Minibinder designs against a DUF695 domain-containing protein

The target is a DUF695 domain-containing protein from Pseudomonadota.

Target sequence: MWPFKKQEIKDIANLKSDDHVWSVLEVSGGEGPMLVRVNNTAKEWAKHPKLNIRVGFAIPLKTQNPDGMPNPEENSAFNQIEDELCDLIAKTGPSIQVLAVTTGTFKEFVFYIENASGIEGAHKEAIAKFPEYEVQCYGENDPKWQGYFQWQKA

Starting binder sequence: RLIDIEVDRDGNVTLTIYPNADFSGYDPRDYGEDLAAHVRDVMENDPDAITFEAKQLSPEQIELVMRILRAAGGFTEEKLERILEKMR

Every structure and effect described here comes from computational prediction, not from measurement.

1. What do Gly11Leu and Pro28Leu do to the starting binder? They are predicted to strengthen binding. The contacts do not explain why, since neither position, in the second strand and a loop respectively, steadily touches the target before or after. Elsewhere, the backbone of binder Ala71 trades target Lys107 for Asn75, and binder Val7 loses its backbone pairing with target Trp22. This design becomes the parent.

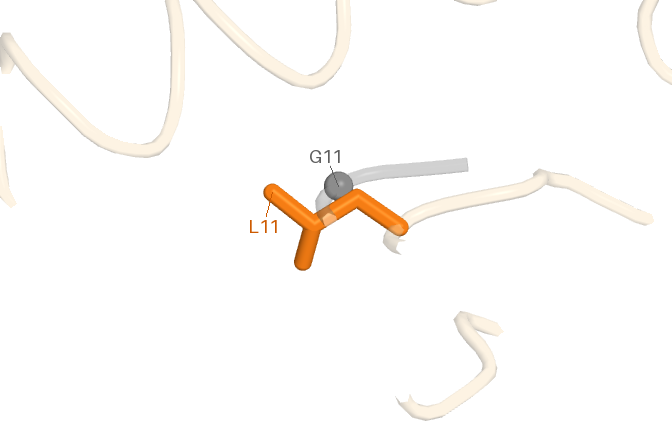
Gly11Leu, with the old side chain gray and the new orange; target residues would be blue, but none is near enough to draw. Dashes in these pictures mark polar contacts in a single prediction; the text counts only contacts that most of the models share.

2. How does the parent take Glu6Pro with Asn20Ser? Predicted binding weakens sharply, and no reliable pose emerges. Glu6, in the first strand, forms a salt bridge to target Lys153 that proline cannot make, while loop residue Asn20 has no steady contact. The pair alone cannot show which edit is responsible, and the parent stays.

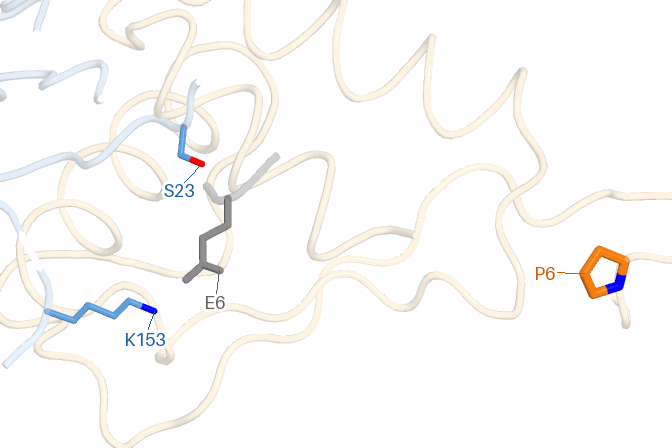
Glu6Pro, overlaid on the parent's pose, with target Ser23 and Lys153.

3. What if Glu6Pro comes with Leu64Glu and Ala72Ser? This combination is predicted to strengthen binding greatly, and it becomes the parent. Pro6 gives up the salt bridge and only grazes target Trp22 and Ser23, so that loss alone cannot explain design 2. In the second helix, Glu64 brings a like charge near target Glu26, while Ser72 keeps alanine's contacts with target Val24 and Arg37.

The gain may instead come from a shift in pose. Binder Arg1 leaves target Leu25 and Lys153 for a salt bridge with Glu26 and backbone pairing with Ser28. Binder Val7 regains its pairing with target Trp22, though binder Leu2 loses its own with target Glu26. No single edit can be credited.

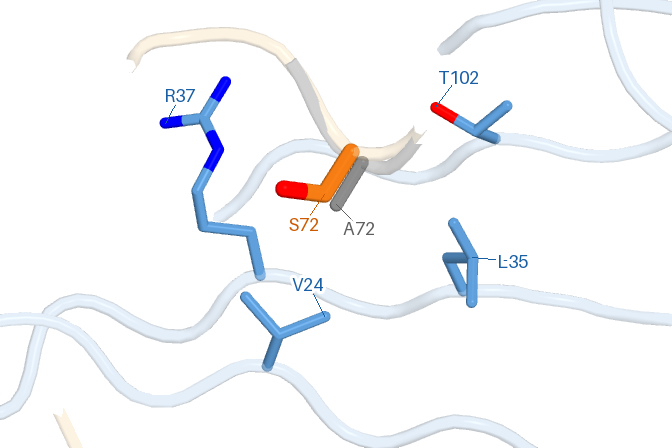
Ala72Ser with target Val24, Leu35, Arg37 and Thr102.

4. Where do Leu2Arg and Ser24Glu lead? They are predicted to weaken binding severely, leaving no dependable pose, and are dropped. Strand residue Leu2 only brushes target Glu26 and Val27, and loop residue Ser24 only brushes target Gly29. Such faint contacts explain little, though the new charges might disturb the binder's own fold.

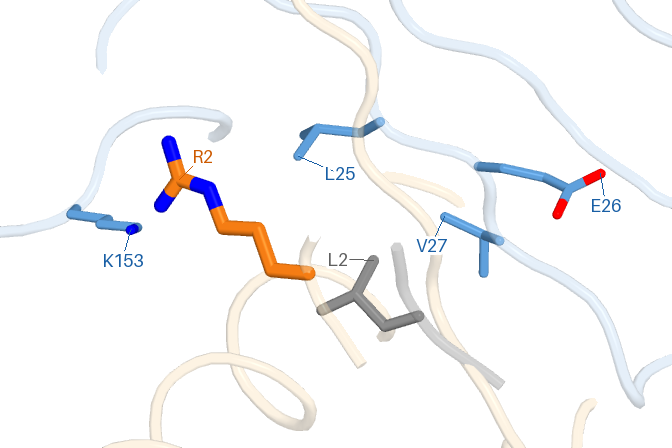
Leu2Arg, overlaid on the parent's pose, near target Leu25, Glu26, Val27 and Lys153.

5. How do Val7Leu, Ser24Ala and Glu44Asp fare? A large loss of binding is predicted, with placement uncertain, so the parent stands. Val7 pairs with target Trp22, and leucine favors strands less than valine does. Glu44, in the first helix, hydrogen-bonds to the backbone of target Ala154, which a shorter aspartate might not reach. Either could matter, and the marginal Ser24 is not ruled out.

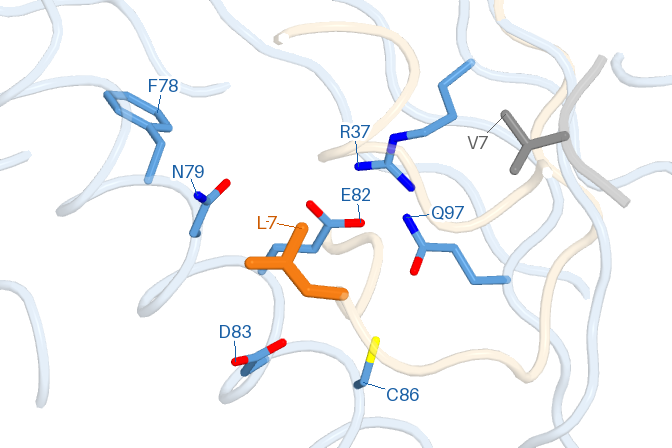
Val7Leu, overlaid on the parent's pose, with target residues including Arg37, Phe78 and Asn79.

6. What follows from Arg1Asn, Asp4Met and Leu35Met? Predicted binding is essentially unchanged, and the parent is kept. The first strand loses its salt bridges to target Glu26 and Lys153, yet Asn1 still pairs with target Ser28 and Met4 still rests on target Leu25. Met35, in the first helix, meets target Met34 as leucine does, and binder Val39 gains contact with target Val27. Backbone pairing and packing seem to matter more here than charge.

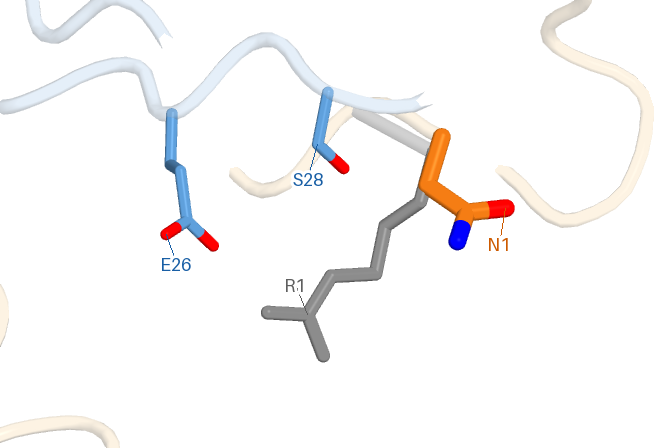
Arg1Asn with target Glu26 and Ser28.

7. What happens with Arg1Ser and Ser72Ile? Binding is predicted to weaken greatly, no convincing pose remains, and both are discarded. Since design 6 manages without Arg1's salt bridge, suspicion leans toward position 72. Alanine and serine both fit there against target Val24 and Arg37, where a branched isoleucine may be too bulky.

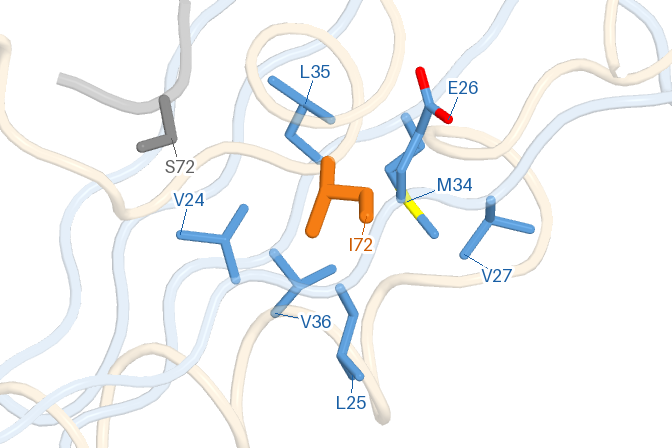
Ser72Ile, overlaid on the parent's pose, with target residues including Val24 and Leu35.

8. How does the binder respond to Arg9His and Phe23His? Its predicted binding falls steeply and its pose becomes uncertain, so the parent remains. Loop residue Arg9 holds target Asp19 by a salt bridge and a hydrogen bond to its backbone, and lies against Val21. Phe23, also in a loop, covers target Val27. Histidine is shorter than arginine, usually uncharged, and more polar than phenylalanine, so it plausibly serves neither role.

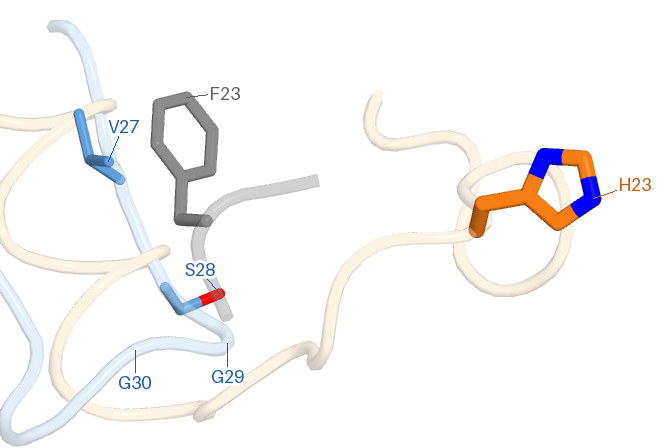
Phe23His, overlaid on the parent's pose, beside target Val27 through Gly30.

9. What comes of Leu28Met with Leu35Val? The prediction is for about the same binding, and the parent is retained. In the parent's pose, Leu28 lies along the target between Val27 and Pro33. Methionine keeps the backbone bond to target Glu31, and gives up Gly32 and Pro33 while reaching Met34. That may offset the smaller Val35, which now hardly meets target Met34.

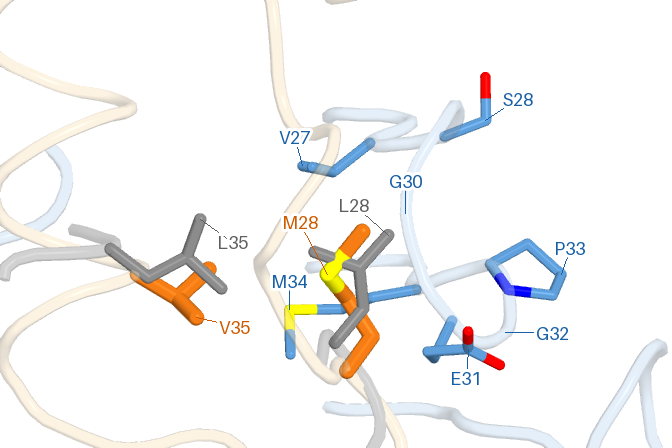
Leu28Met and Leu35Val with target residues including Val27, Glu31 and Met34.

10. What is the effect of Asp4Glu, Arg70Ile and Gly74Tyr? They are predicted to weaken binding drastically, with no trustworthy pose, and are not kept. Glu4 preserves the charge facing target Lys153, at a position that already accepts methionine. Arg70 and Gly74, around the end of the second helix, bond through their backbones to target Asn75 and Asn79. Tyrosine may crowd that turn or forbid a shape that glycine allows.

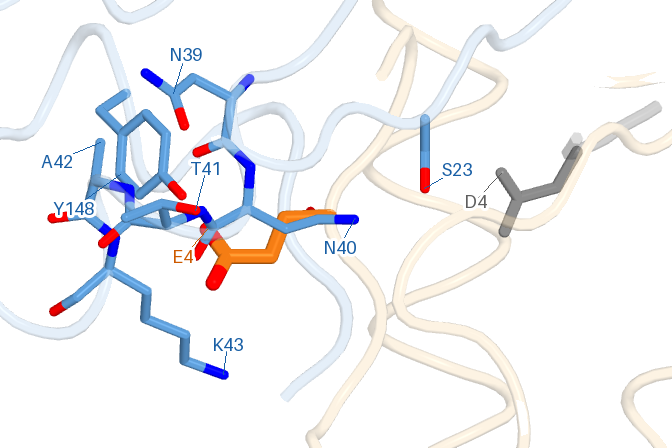
Asp4Glu, overlaid on the parent's pose, with target residues including Ser23, Asn40 and Lys43.

11. What about Tyr18Lys, Gly73Leu and Phe75Trp? Much weaker binding is predicted, without a settled pose, and the parent carries on. Tyr18, in the second strand, hydrogen-bonds to target Lys153, which a lysine could repel. Gly73 bonds through its backbone to target Arg37 and Phe75 packs against it, so enlarging both may overfill that site.

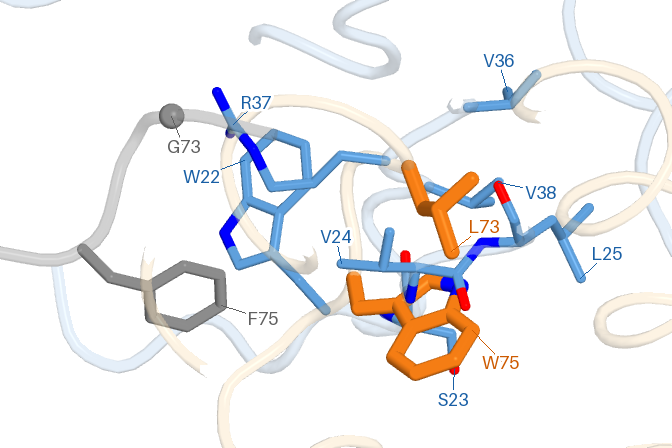
Gly73Leu and Phe75Trp, overlaid on the parent's pose, with target residues including Val24 and Arg37.

12. How do Asp4Leu and Arg29Pro compare with the parent? Predicted binding holds about level, so the parent stays. Leu4 keeps the packing on target Leu25 without the Lys153 salt bridge. Loop residue 29 loses its salt bridge to target Glu31 and rests on target Thr103 instead of Thr105, while binder Ala71 loses its bond to target Asn75. Again, these charge pairs look dispensable.

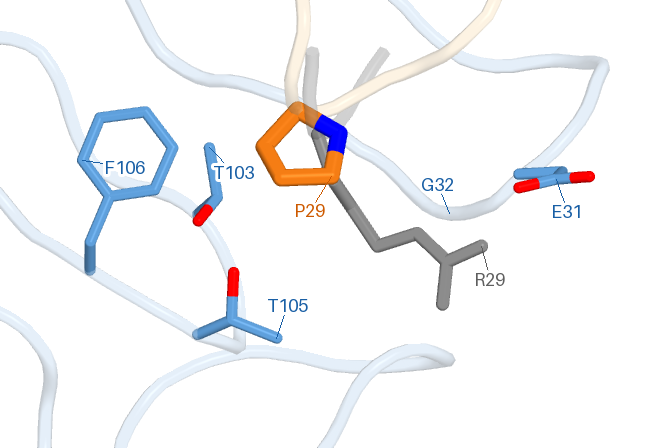
Arg29Pro with target residues including Glu31, Thr103 and Thr105.

13. What results from Arg1Gln, Tyr26Lys and Gly74Ala? The set is predicted to weaken binding heavily, yields no clear pose, and is set aside. Position 1 tolerates the similar asparagine, which makes the other edits likelier causes. Tyr26 pairs with target Glu31 and Gly74 bonds to target Asn79, both through the backbone, so the replacements may act by reshaping these loops.

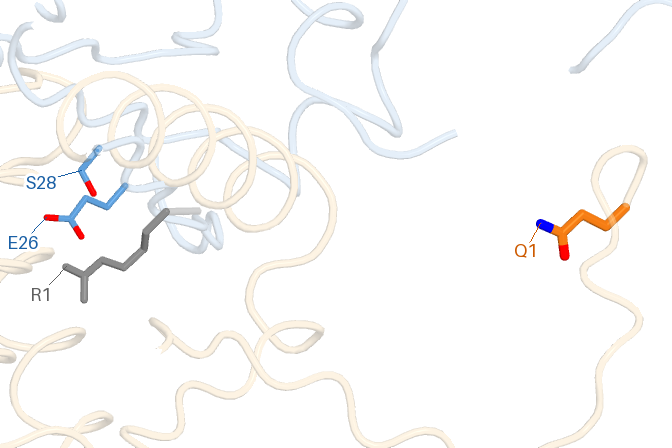
Arg1Gln, overlaid on the parent's pose, with target Glu26 and Ser28.

14. What do Leu2Ala, Tyr26Arg and Tyr31Arg bring? They bring a steep drop in predicted binding and an unresolved pose, leaving the parent in place. Leu2 makes little contact and Tyr26 binds by its backbone, but loop residue Tyr31 nestles among target Met34, Val101, Phe106 and Trp151 and hydrogen-bonds to Glu108. Arginine probably suits that largely hydrophobic pocket poorly, though its effect is not isolated.

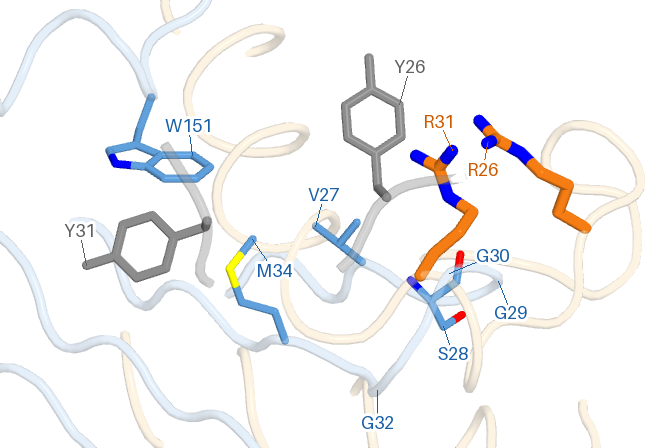
Tyr31Arg and Tyr26Arg, overlaid on the parent's pose, with target residues including Val27, Met34 and Trp151.

15. How do Tyr26Phe, Arg67Gln and Ala71Glu turn out? Binding is predicted to be far weaker, with no credible pose, and none is adopted. Gln67 cannot keep the second helix's salt bridge to target Glu26, which may balance binder Glu64 nearby. Glu71 adds bulk and charge where alanine's backbone bonds to target Asn75 and Lys107. Phe26 could in principle keep its backbone pairing, but it is not tested alone.

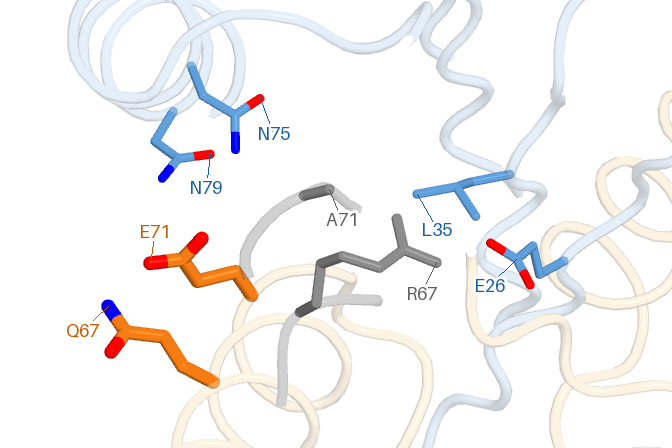
Ala71Glu and Arg67Gln, overlaid on the parent's pose, with target Glu26, Leu35, Asn75 and Asn79.

16. What do Pro6Glu, Ala49Pro and Leu57Met change? Predicted binding barely moves, and the parent is kept. The restored Glu6 skims target Trp22 and Ser23 as proline does, without recovering its salt bridge, and loop positions 49 and 57 have no steady contact. This suggests that proline is not needed to maintain design 3's gain.

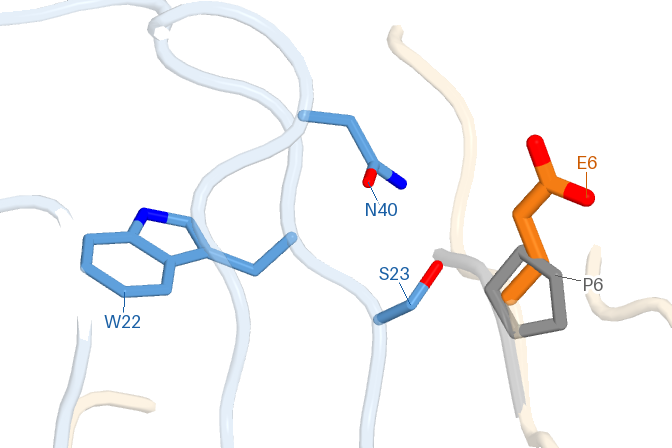
Pro6Glu with target Trp22, Ser23 and Asn40.

17. What is the outcome of Ser24His with Glu33Ser? The pair is predicted to weaken binding greatly, gives no firm pose, and is dropped. Ser24 scarcely meets target Gly29, and Glu33, in the first helix, scarcely meets target Gln150, so the contacts offer no explanation. Every design replacing Ser24 fares badly, but always with other edits present.

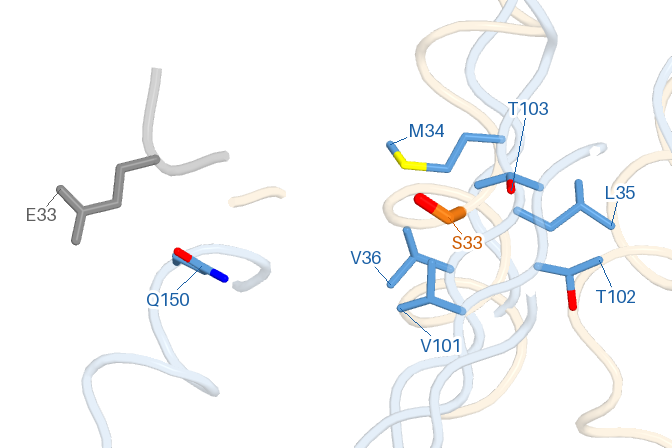
Glu33Ser, overlaid on the parent's pose, with target residues including Met34, Val101 and Gln150.

The best overall is design 3, which carries Glu6Pro, Gly11Leu, Pro28Leu, Leu64Glu and Ala72Ser. It is predicted to bind far more strongly than the starting binder, with a confidently modelled interface.

Final binder sequence: RLIDIPVDRDLNVTLTIYPNADFSGYDLRDYGEDLAAHVRDVMENDPDAITFEAKQLSPEQIEEVMRILRASGGFTEEKLERILEKMR

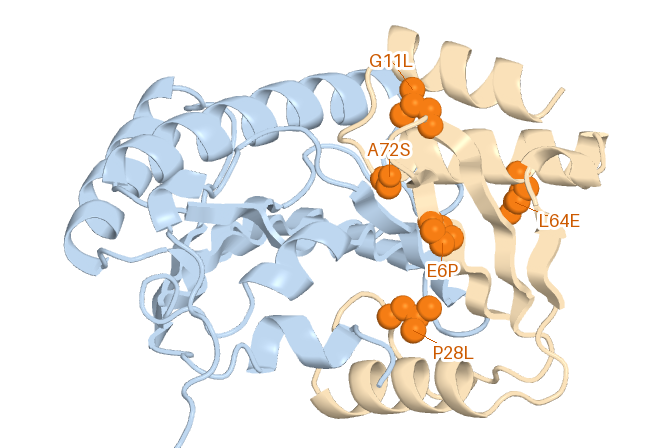
The final complex, with the target pale blue, the binder pale orange and side chains that differ from the start as orange spheres.

The predictions favor a binder whose first strand pairs, through positions 1, 3, 5 and 7, with the target backbone from Ser28 to Trp22. They favor nonpolar packing by binder Phe23 on target Val27, leucine or methionine at 28, Ile68 and Leu69 on target Val24, and aromatic Tyr31 in the pocket by target Phe106 and Trp151. Binder Arg9 and Arg67 appear worth keeping opposite target Asp19 and Glu26, whereas salt bridges from positions 1, 4, 6 and 29 seem optional.

Small residues are favored at binder positions 71 to 74, where the backbone meets target Arg37, Asn75 and Asn79. The apparent things to avoid are bulk in that turn, charge in place of Tyr18 or Tyr31, and replacing Ser24 or Tyr26, though each warning rests on designs with several edits.